Scientist: A lone tryptophan sits on a helix at the binding site of our target, a CinA C-terminal domain-containing protein from Mollicutes.

The target sequence is: MIDAEKYKTWVINKISSFFLIDCGDFMSLKKLVKLLIKTNLTISTCESFTGGLFSNLITNIKNSSKIFYGSFVCYQTIFKEDILNIDKQVIKKDGVISFECAKEMLIKTYKLTKTNIVVSFTGNAGPNSMENKPVGLAYIGVFYNNDIKVFKFKPKFVISRKFFKKRAIKFIVKKINQIVLF

The starting minibinder, 72 residues long, is: QAVFEFRVGRVEIVLIQDREDPDKWHLLLYPADDDDDDDDDNDDPRFVFTNFDPDNPRQMSAVLRGIRLLRQ

Co-folded model of the target and the binder:
Amino acid sequence: MIDAEKYKTWVINKISSFFLIDCGDFMSLKKLVKLLIKTNLTISTCESFTGGLFSNLITNIKNSSKIFYGSFVCYQTIFKEDILNIDKQVIKKDGVISFECAKEMLIKTYKLTKTNIVVSFTGNAGPNSMENKPVGLAYIGVFYNNDIKVFKFKPKFVISRKFFKKRAIKFIVKKINQIVLF
Amino acid sequence: QAVFEFRVGRVEIVLIQDREDPDKWHLLLYPADDDDDDDDDNDDPRFVFTNFDPDNPRQMSAVLRGIRLLRQ
């Protein structure tokens, strides 16, 4: 039985004979946070399936308190309805894994936080399907400059709940950089 | 289920322990972020190498070739 850290080291050692390896994690998020600080753009988040992971990763970055206002972790449907006041008819019609729910999460969060950027995450990291929708489906919203964009995130490989959450965060960080640089 | 990530330049490499067999590992190669994607990518790997053995010269050559292709 191969120890997991031994396998990782074994592969890295083999590949490092041919290429320079970089083991840094979430470098694009670090760059985004630095950009937000430089441009004085504030951000707040509304997280469901990510469970606070995006907010946690932001707060690990030096000086993030200058631009990160806070987050709602609205994990269950009733939290979205009762605490965020998301319209029950939107959830009844489209479910929580939907474009409209991701959009409502943005709108309701913005009403409370008034930050320049708001990001919403709703979806299903598995292992079981929900709402007759596939595992590994998420909708991720960005509010910026009075505009809303909602992205469908559906990778071919889900792998694990933790991996799905990390890939969703990397995906939206790329989109936010693109949105803000205009 | 263990998952490790690292990079060669902008190419992301993901090592994934198999769900059923902890002695089996898979290697995934993800393309660089600055490729010319006119449409939204859904974060899919370009290459998947199942049951990857880094001491197997054919398998290692395929991985290295994949990395070289994605670095362009």

How do they meet?

Colleague: Every structure and outcome here is computed, with no binding measured. Binder F4, F6, L15, F52 and P54 lie along the target helix bearing that tryptophan, W10. Binder E5, E12 and Y30 face another target helix, which carries F163, K166, R167 and K170. Each trial mutates the template, meaning the best binder so far.

Scientist: Is the variant with P22->V and P54->I likely to gain or lose affinity?

Colleague: Likely to lose a great deal. In the template's loops, P22 only grazes target M1, while P54 nestles against target Y7, W10, V11 and K14. The variant cannot be placed reliably, so its contacts are unknown. Proline's rigidity may help shape either loop.

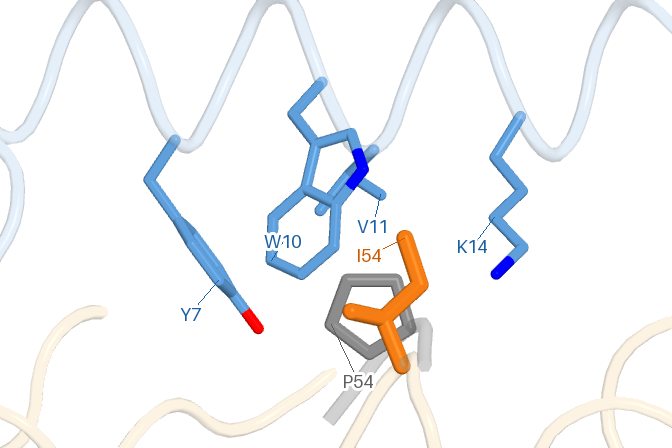
P54->I is shown with the old side chain in gray, the new one in orange, and target Y7, W10, V11 and K14 in blue. In every panel, a dashed line is a polar contact in that particular model; a bond that most other predictions lack is treated as absent in the text.

Scientist: For binding, is D35->A with D43->G an upgrade or a downgrade?

Colleague: A predicted upgrade, and it becomes the template. Binder loop residue D35 has no steady contact, and alanine just brushes target K174. Glycine at 43 gives up a salt bridge to target R167, but binder L28 now meets target F157, and binder D33 meets target F26. Less charge and more flexibility may let this very acidic loop settle better.

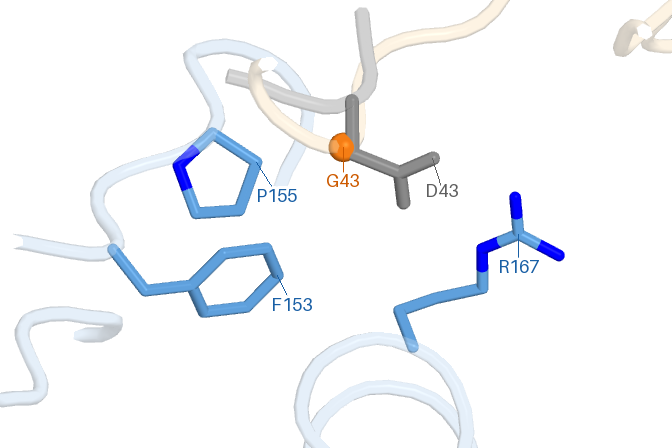
D43->G is shown with target F153, P155 and R167.

Scientist: Would D33->N with A35->R tighten or loosen the grip?

Colleague: Loosen it, by prediction, so the template stays. Binder D33 rests on target F26 and hydrogen-bonds to S28 and the backbone of M27. Asparagine trades these for a backbone hydrogen bond with target K174, and the arginine finds no lasting partner. Losing that loop anchor may be the cost.

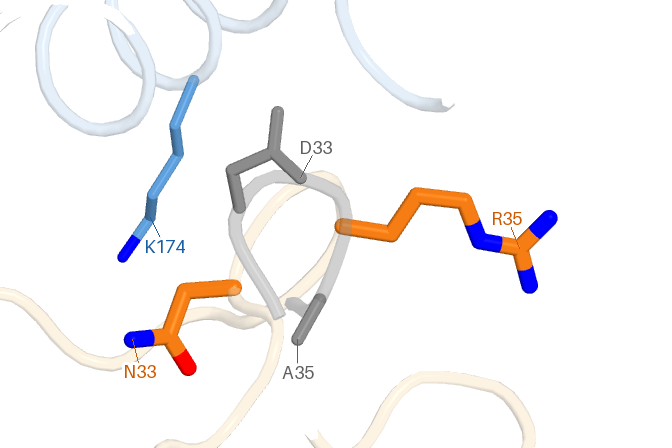
D33->N and A35->R are shown with target K174, the old binder overlaid on the new pose.

Scientist: What is the expected outcome of Y30->W with P54->E?

Colleague: Binding is expected to diminish sharply. On the binder's third strand, tryptophan keeps tyrosine's contacts with target F163 and R167. Glutamate at 54 hydrogen-bonds to target Y7 and W10 but leaves V11, and binder D55 loses target W10. A charge may suit this largely nonpolar patch poorly.

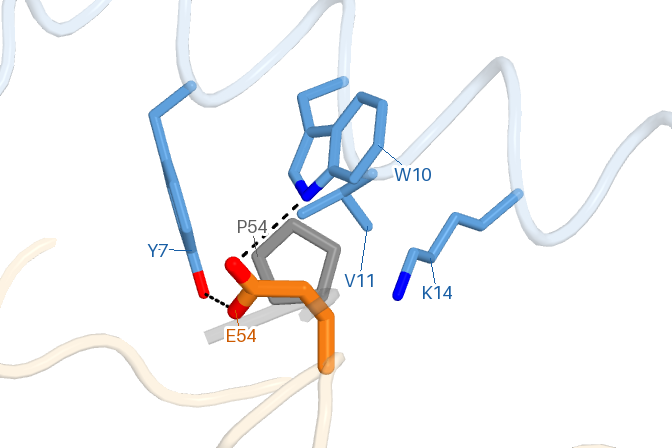
P54->E is shown with target Y7, W10, V11 and K14.

Scientist: What would you expect from Y30->E with F52->Y?

Colleague: Expect much weaker binding. Binder position 30 swaps its packing against target F163 and R167 for a salt bridge to R167, while binder E12 loses its own bridge there. Tyrosine at loop position 52 keeps the contacts with target Y7 and V11. That points toward the lost ring at 30, without clearing the added hydroxyl.

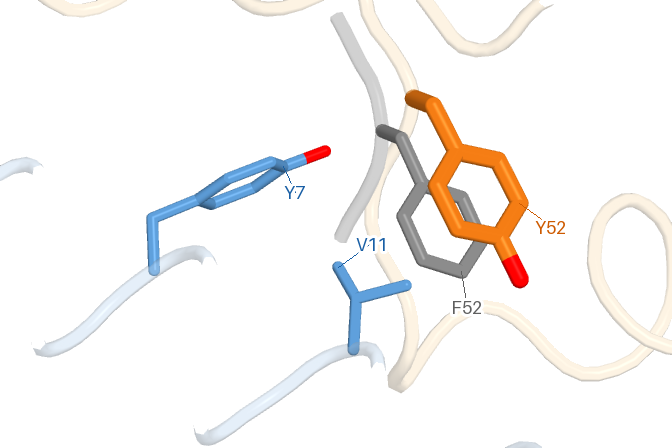
F52->Y is shown with target Y7 and V11.

Scientist: Is the variant with D33->E and P54->S predicted to bind more strongly?

Colleague: No, it is predicted to bind more weakly. The longer acid at 33 loses the hydrogen bonds to target S28 and approaches target D25, a like charge. Serine at 54 hydrogen-bonds to target W10 but no longer touches V11. Either repulsion or lost nonpolar contact could be responsible.

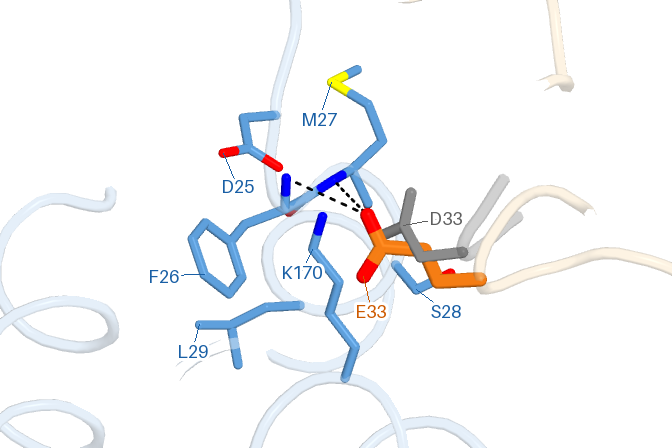
D33->E is shown with target D25, F26, M27, S28 and K170.

Scientist: Is I16->A with D36->Y likely to gain or lose affinity?

Colleague: A gain is predicted, and both join the template. On the binder's second strand, alanine touches target I159 just as isoleucine does. Loop position 36 has no steady contact before or after. Binder D34 gains a salt bridge to target K31, while two hydrogen bonds to the target backbone disappear. These contacts do not clearly explain the gain.

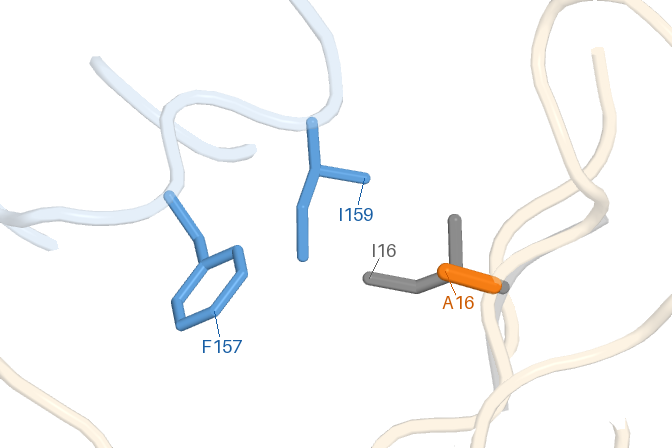
I16->A is shown with target F157 and I159.

Scientist: Is V3->I with V14->L an upgrade or a downgrade?

Colleague: A predicted downgrade. Both valines sit on binder strands against target F163. Isoleucine shifts to target I159, and leucine touches both, while binder A16 loses target I159 and binder L28 loses target F157. The extra bulk may displace neighbors in an already filled patch.

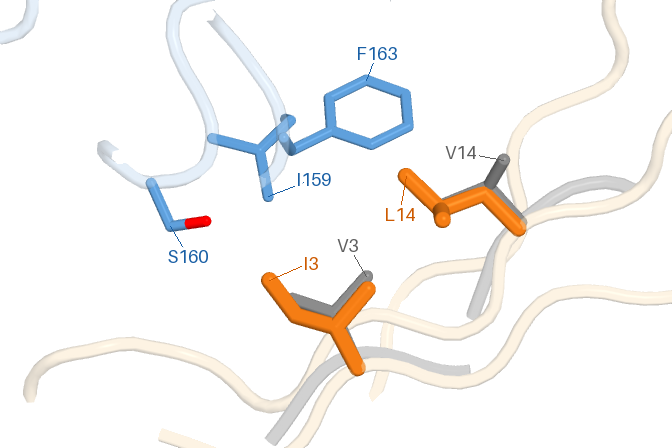
V3->I and V14->L are shown with target I159, S160 and F163.

Scientist: Would E5->R with D44->H tighten or loosen the grip?

Colleague: Loosen it greatly, the prediction says. In the template, strand residue E5 pairs with target K166, and loop residue D44 hydrogen-bonds to the backbone of target K156. No trustworthy arrangement emerges for the variant. Arginine would face a positively charged helix, so repulsion is plausible, though the histidine may contribute.

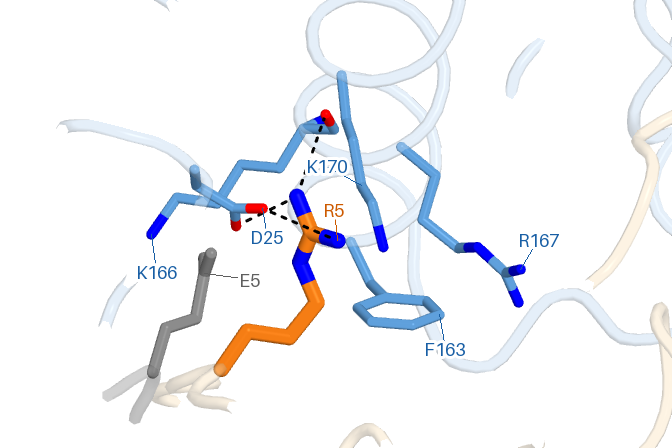
E5->R is shown with target F163, K166, R167 and K170.

Scientist: What outcome is expected for V3->I with N42->Y?

Colleague: Probably diminished binding, as modelled. Binder N42 only skims the target, whereas tyrosine lies against target F153, K170, F171 and K174. Yet binder D33 loses its hydrogen bonds to target S28, and isoleucine again moves onto target I159 as binder A16 leaves it. Both trials containing V3->I fare worse, but neither isolates it.

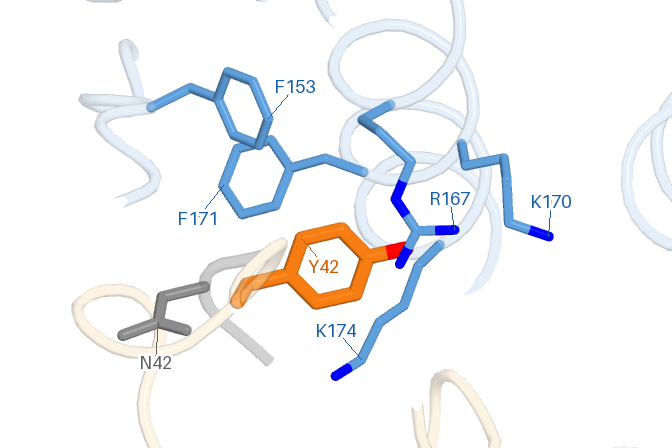
N42->Y is shown with target F153, K170, F171 and K174.

Scientist: What would you expect if the binder carried L15->Q and D34->Y?

Colleague: Expect far weaker binding. Binder L15, on the second strand, covers target Y7 and V11, and glutamine keeps only Y7. Binder F4 also loses target A4 and E5. Tyrosine at 34 leaves target M27 and K31 for K170, F171 and K174. A polar group in a nonpolar patch could hurt, as could the shifted loop.

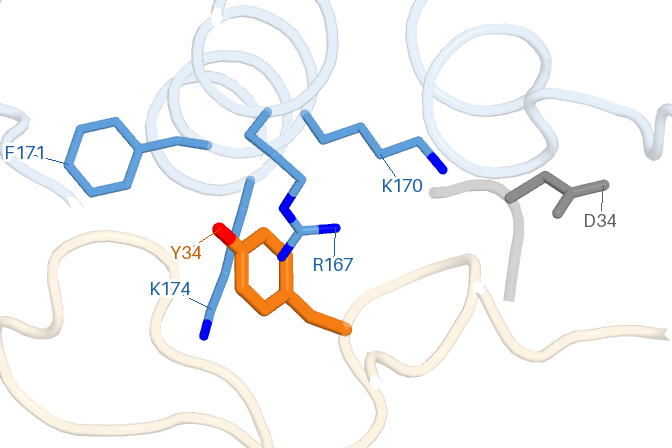
D34->Y is shown with target K170, F171 and K174, the old binder overlaid on the new pose.

Scientist: Is the variant with E5->K and F6->R predicted to bind more strongly?

Colleague: No, its predicted binding is far weaker, and its placement is too uncertain to read. On the template's first strand, E5 pairs with target K166, and F6 sits among target I12, I15 and I21. The mutations presumably put one positive charge beside another and a second among hydrocarbons.

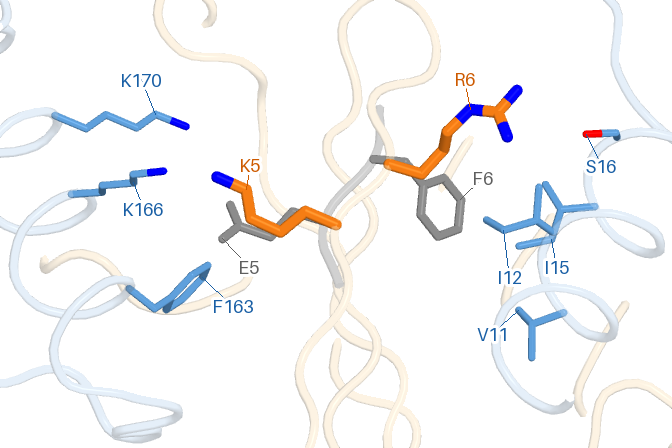
F6->R and E5->K are shown with target I12, I15, K166 and K170.

Scientist: Is F6->K with L64->Y likely to gain or lose affinity?

Colleague: A large loss is predicted. Of phenylalanine's isoleucine partners, lysine retains only target I12. On the binder's helix, L64 touches target F18 and F19, while tyrosine drops F19 and hydrogen-bonds to the backbone of target K14. Both mutations thin the hydrophobic packing, which probably outweighs that bond.

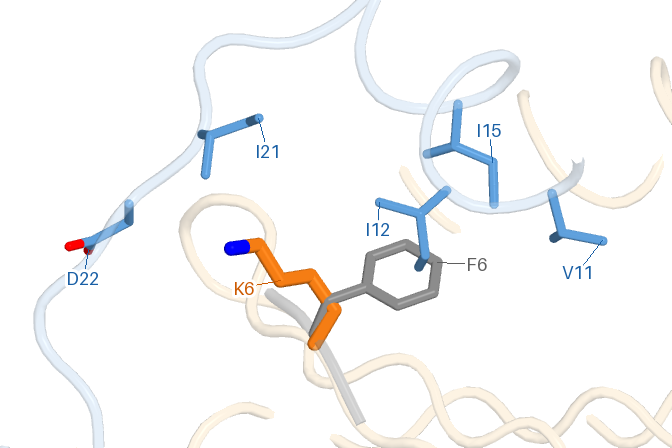
F6->K is shown with target I12, I15 and I21.

Scientist: Is L28->V with F52->M an upgrade or a downgrade?

Colleague: A steep downgrade in predicted binding. Binder L28, on the third strand, spans target F157 and I159, but the shorter valine reaches only F157. Methionine keeps phenylalanine's contacts with target Y7 and V11. Reach and ring shape may matter, though such modest changes hardly explain so large a drop.

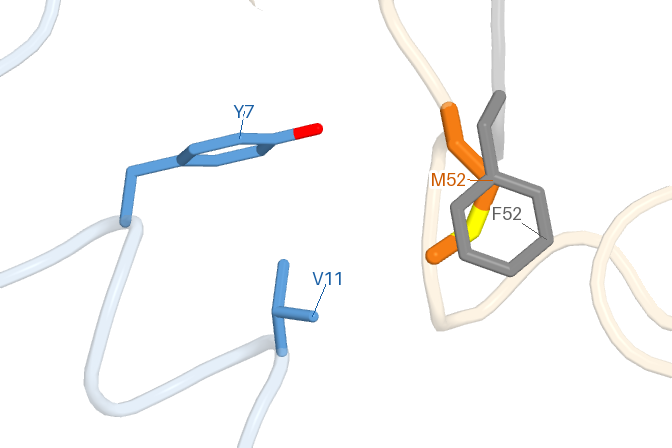
F52->M is shown with target Y7 and V11.

Scientist: Would L15->F with M60->V tighten or loosen the grip?

Colleague: It is expected to loosen considerably. Binder position 15 moves from target Y7 and V11 to V11 and I15, and binder F52 loses target V11, suggesting that the new ring crowds it out. Helix position 60 still touches target K14, but binder D55 loses its salt bridge to that lysine.

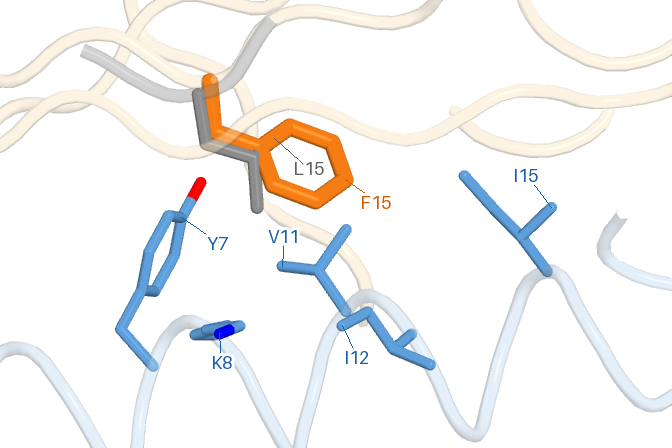
L15->F is shown with target Y7, V11 and I15.

Scientist: What is the expected outcome of A16->L with F52->K?

Colleague: Greatly diminished binding is expected. Leucine touches target I159, as alanine does. Lysine gives up the backbone hydrogen bond with target Y7 and the packing against V11, merely grazing target I2. Binder P54 also leaves target V11. The disturbed loop looks the likelier cause, although bulk at 16 may add to it.

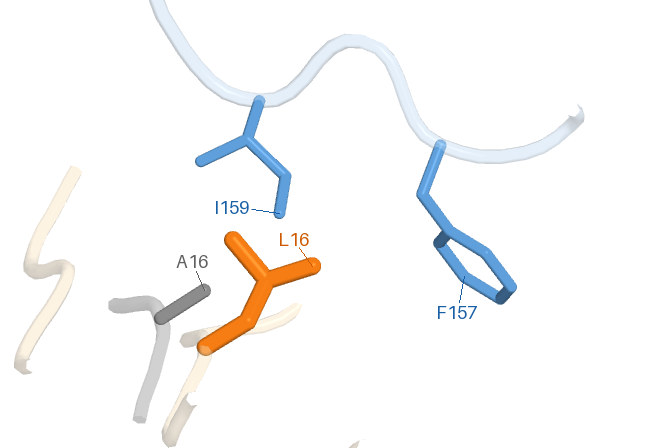
A16->L is shown with target F157 and I159.

Scientist: What would you expect from R46->K with Q59->N?

Colleague: Expect stronger binding, and both enter the template. Binder position 46 is on the fourth strand and 59 is on the helix. Each mutation keeps the chemistry in a smaller side chain. Neither position holds a steady target contact before or after, so the contacts leave this gain unexplained.

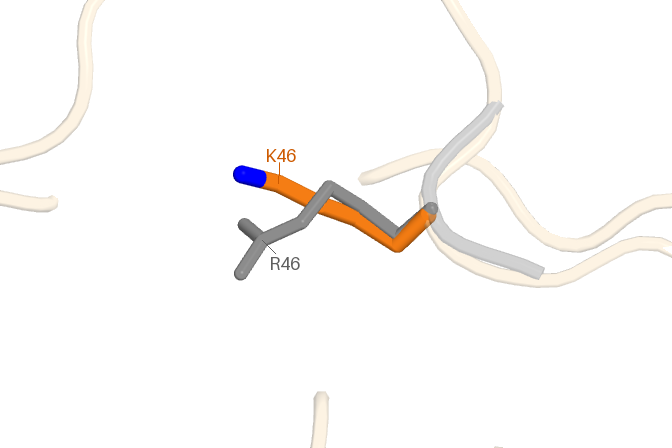
R46->K is shown, with no target residue near enough to draw.

Scientist: Which design is best overall?

Colleague: The one carrying I16->A, D35->A, D36->Y, D43->G, R46->K and Q59->N. It is predicted to bind far better than the start, with a confidently modelled interface.

Its sequence is: QAVFEFRVGRVEIVLAQDREDPDKWHLLLYPADDAYDDDDDNGDPKFVFTNFDPDNPRNMSAVLRGIRLLRQ

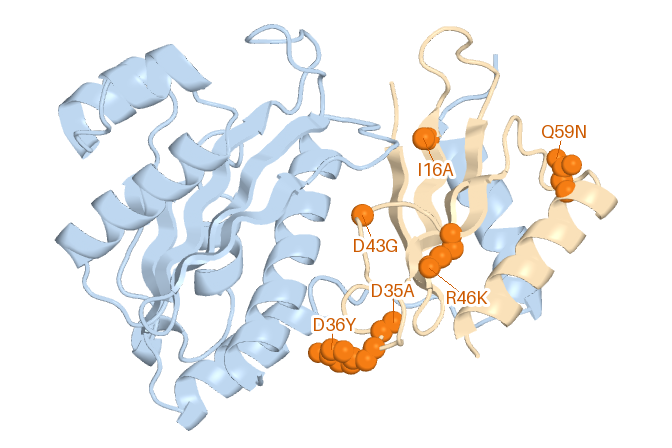
The final complex shows the target in pale blue, the binder in pale orange, and side chains that differ from the start as orange spheres.

Scientist: What does this target want from a binder?

Colleague: The mutations come in pairs, so lessons about single positions are inferences. Along the target stretch from Y7 to I21, the predictions favor closely fitted nonpolar binder residues: phenylalanine at 6 and 52, leucine at 15 and 64, and proline at 54 against target W10. Around target F157, I159 and F163, they favor binder valines at 3 and 14, alanine at 16, leucine at 28 and tyrosine at 30.

They also favor acids with specific partners: binder E5 and E12 facing target K166, R167 and K170, binder D33 at target S28, and binder D55 at target W10 and K14. The binder's acids at 35, 36 and 43 appear dispensable.

The predictions argue against positive charge at binder position 5, polar replacements in the nonpolar patches, and extra bulk on strands that already fit. Every predicted gain here leaves the binder's main aromatic contacts in place.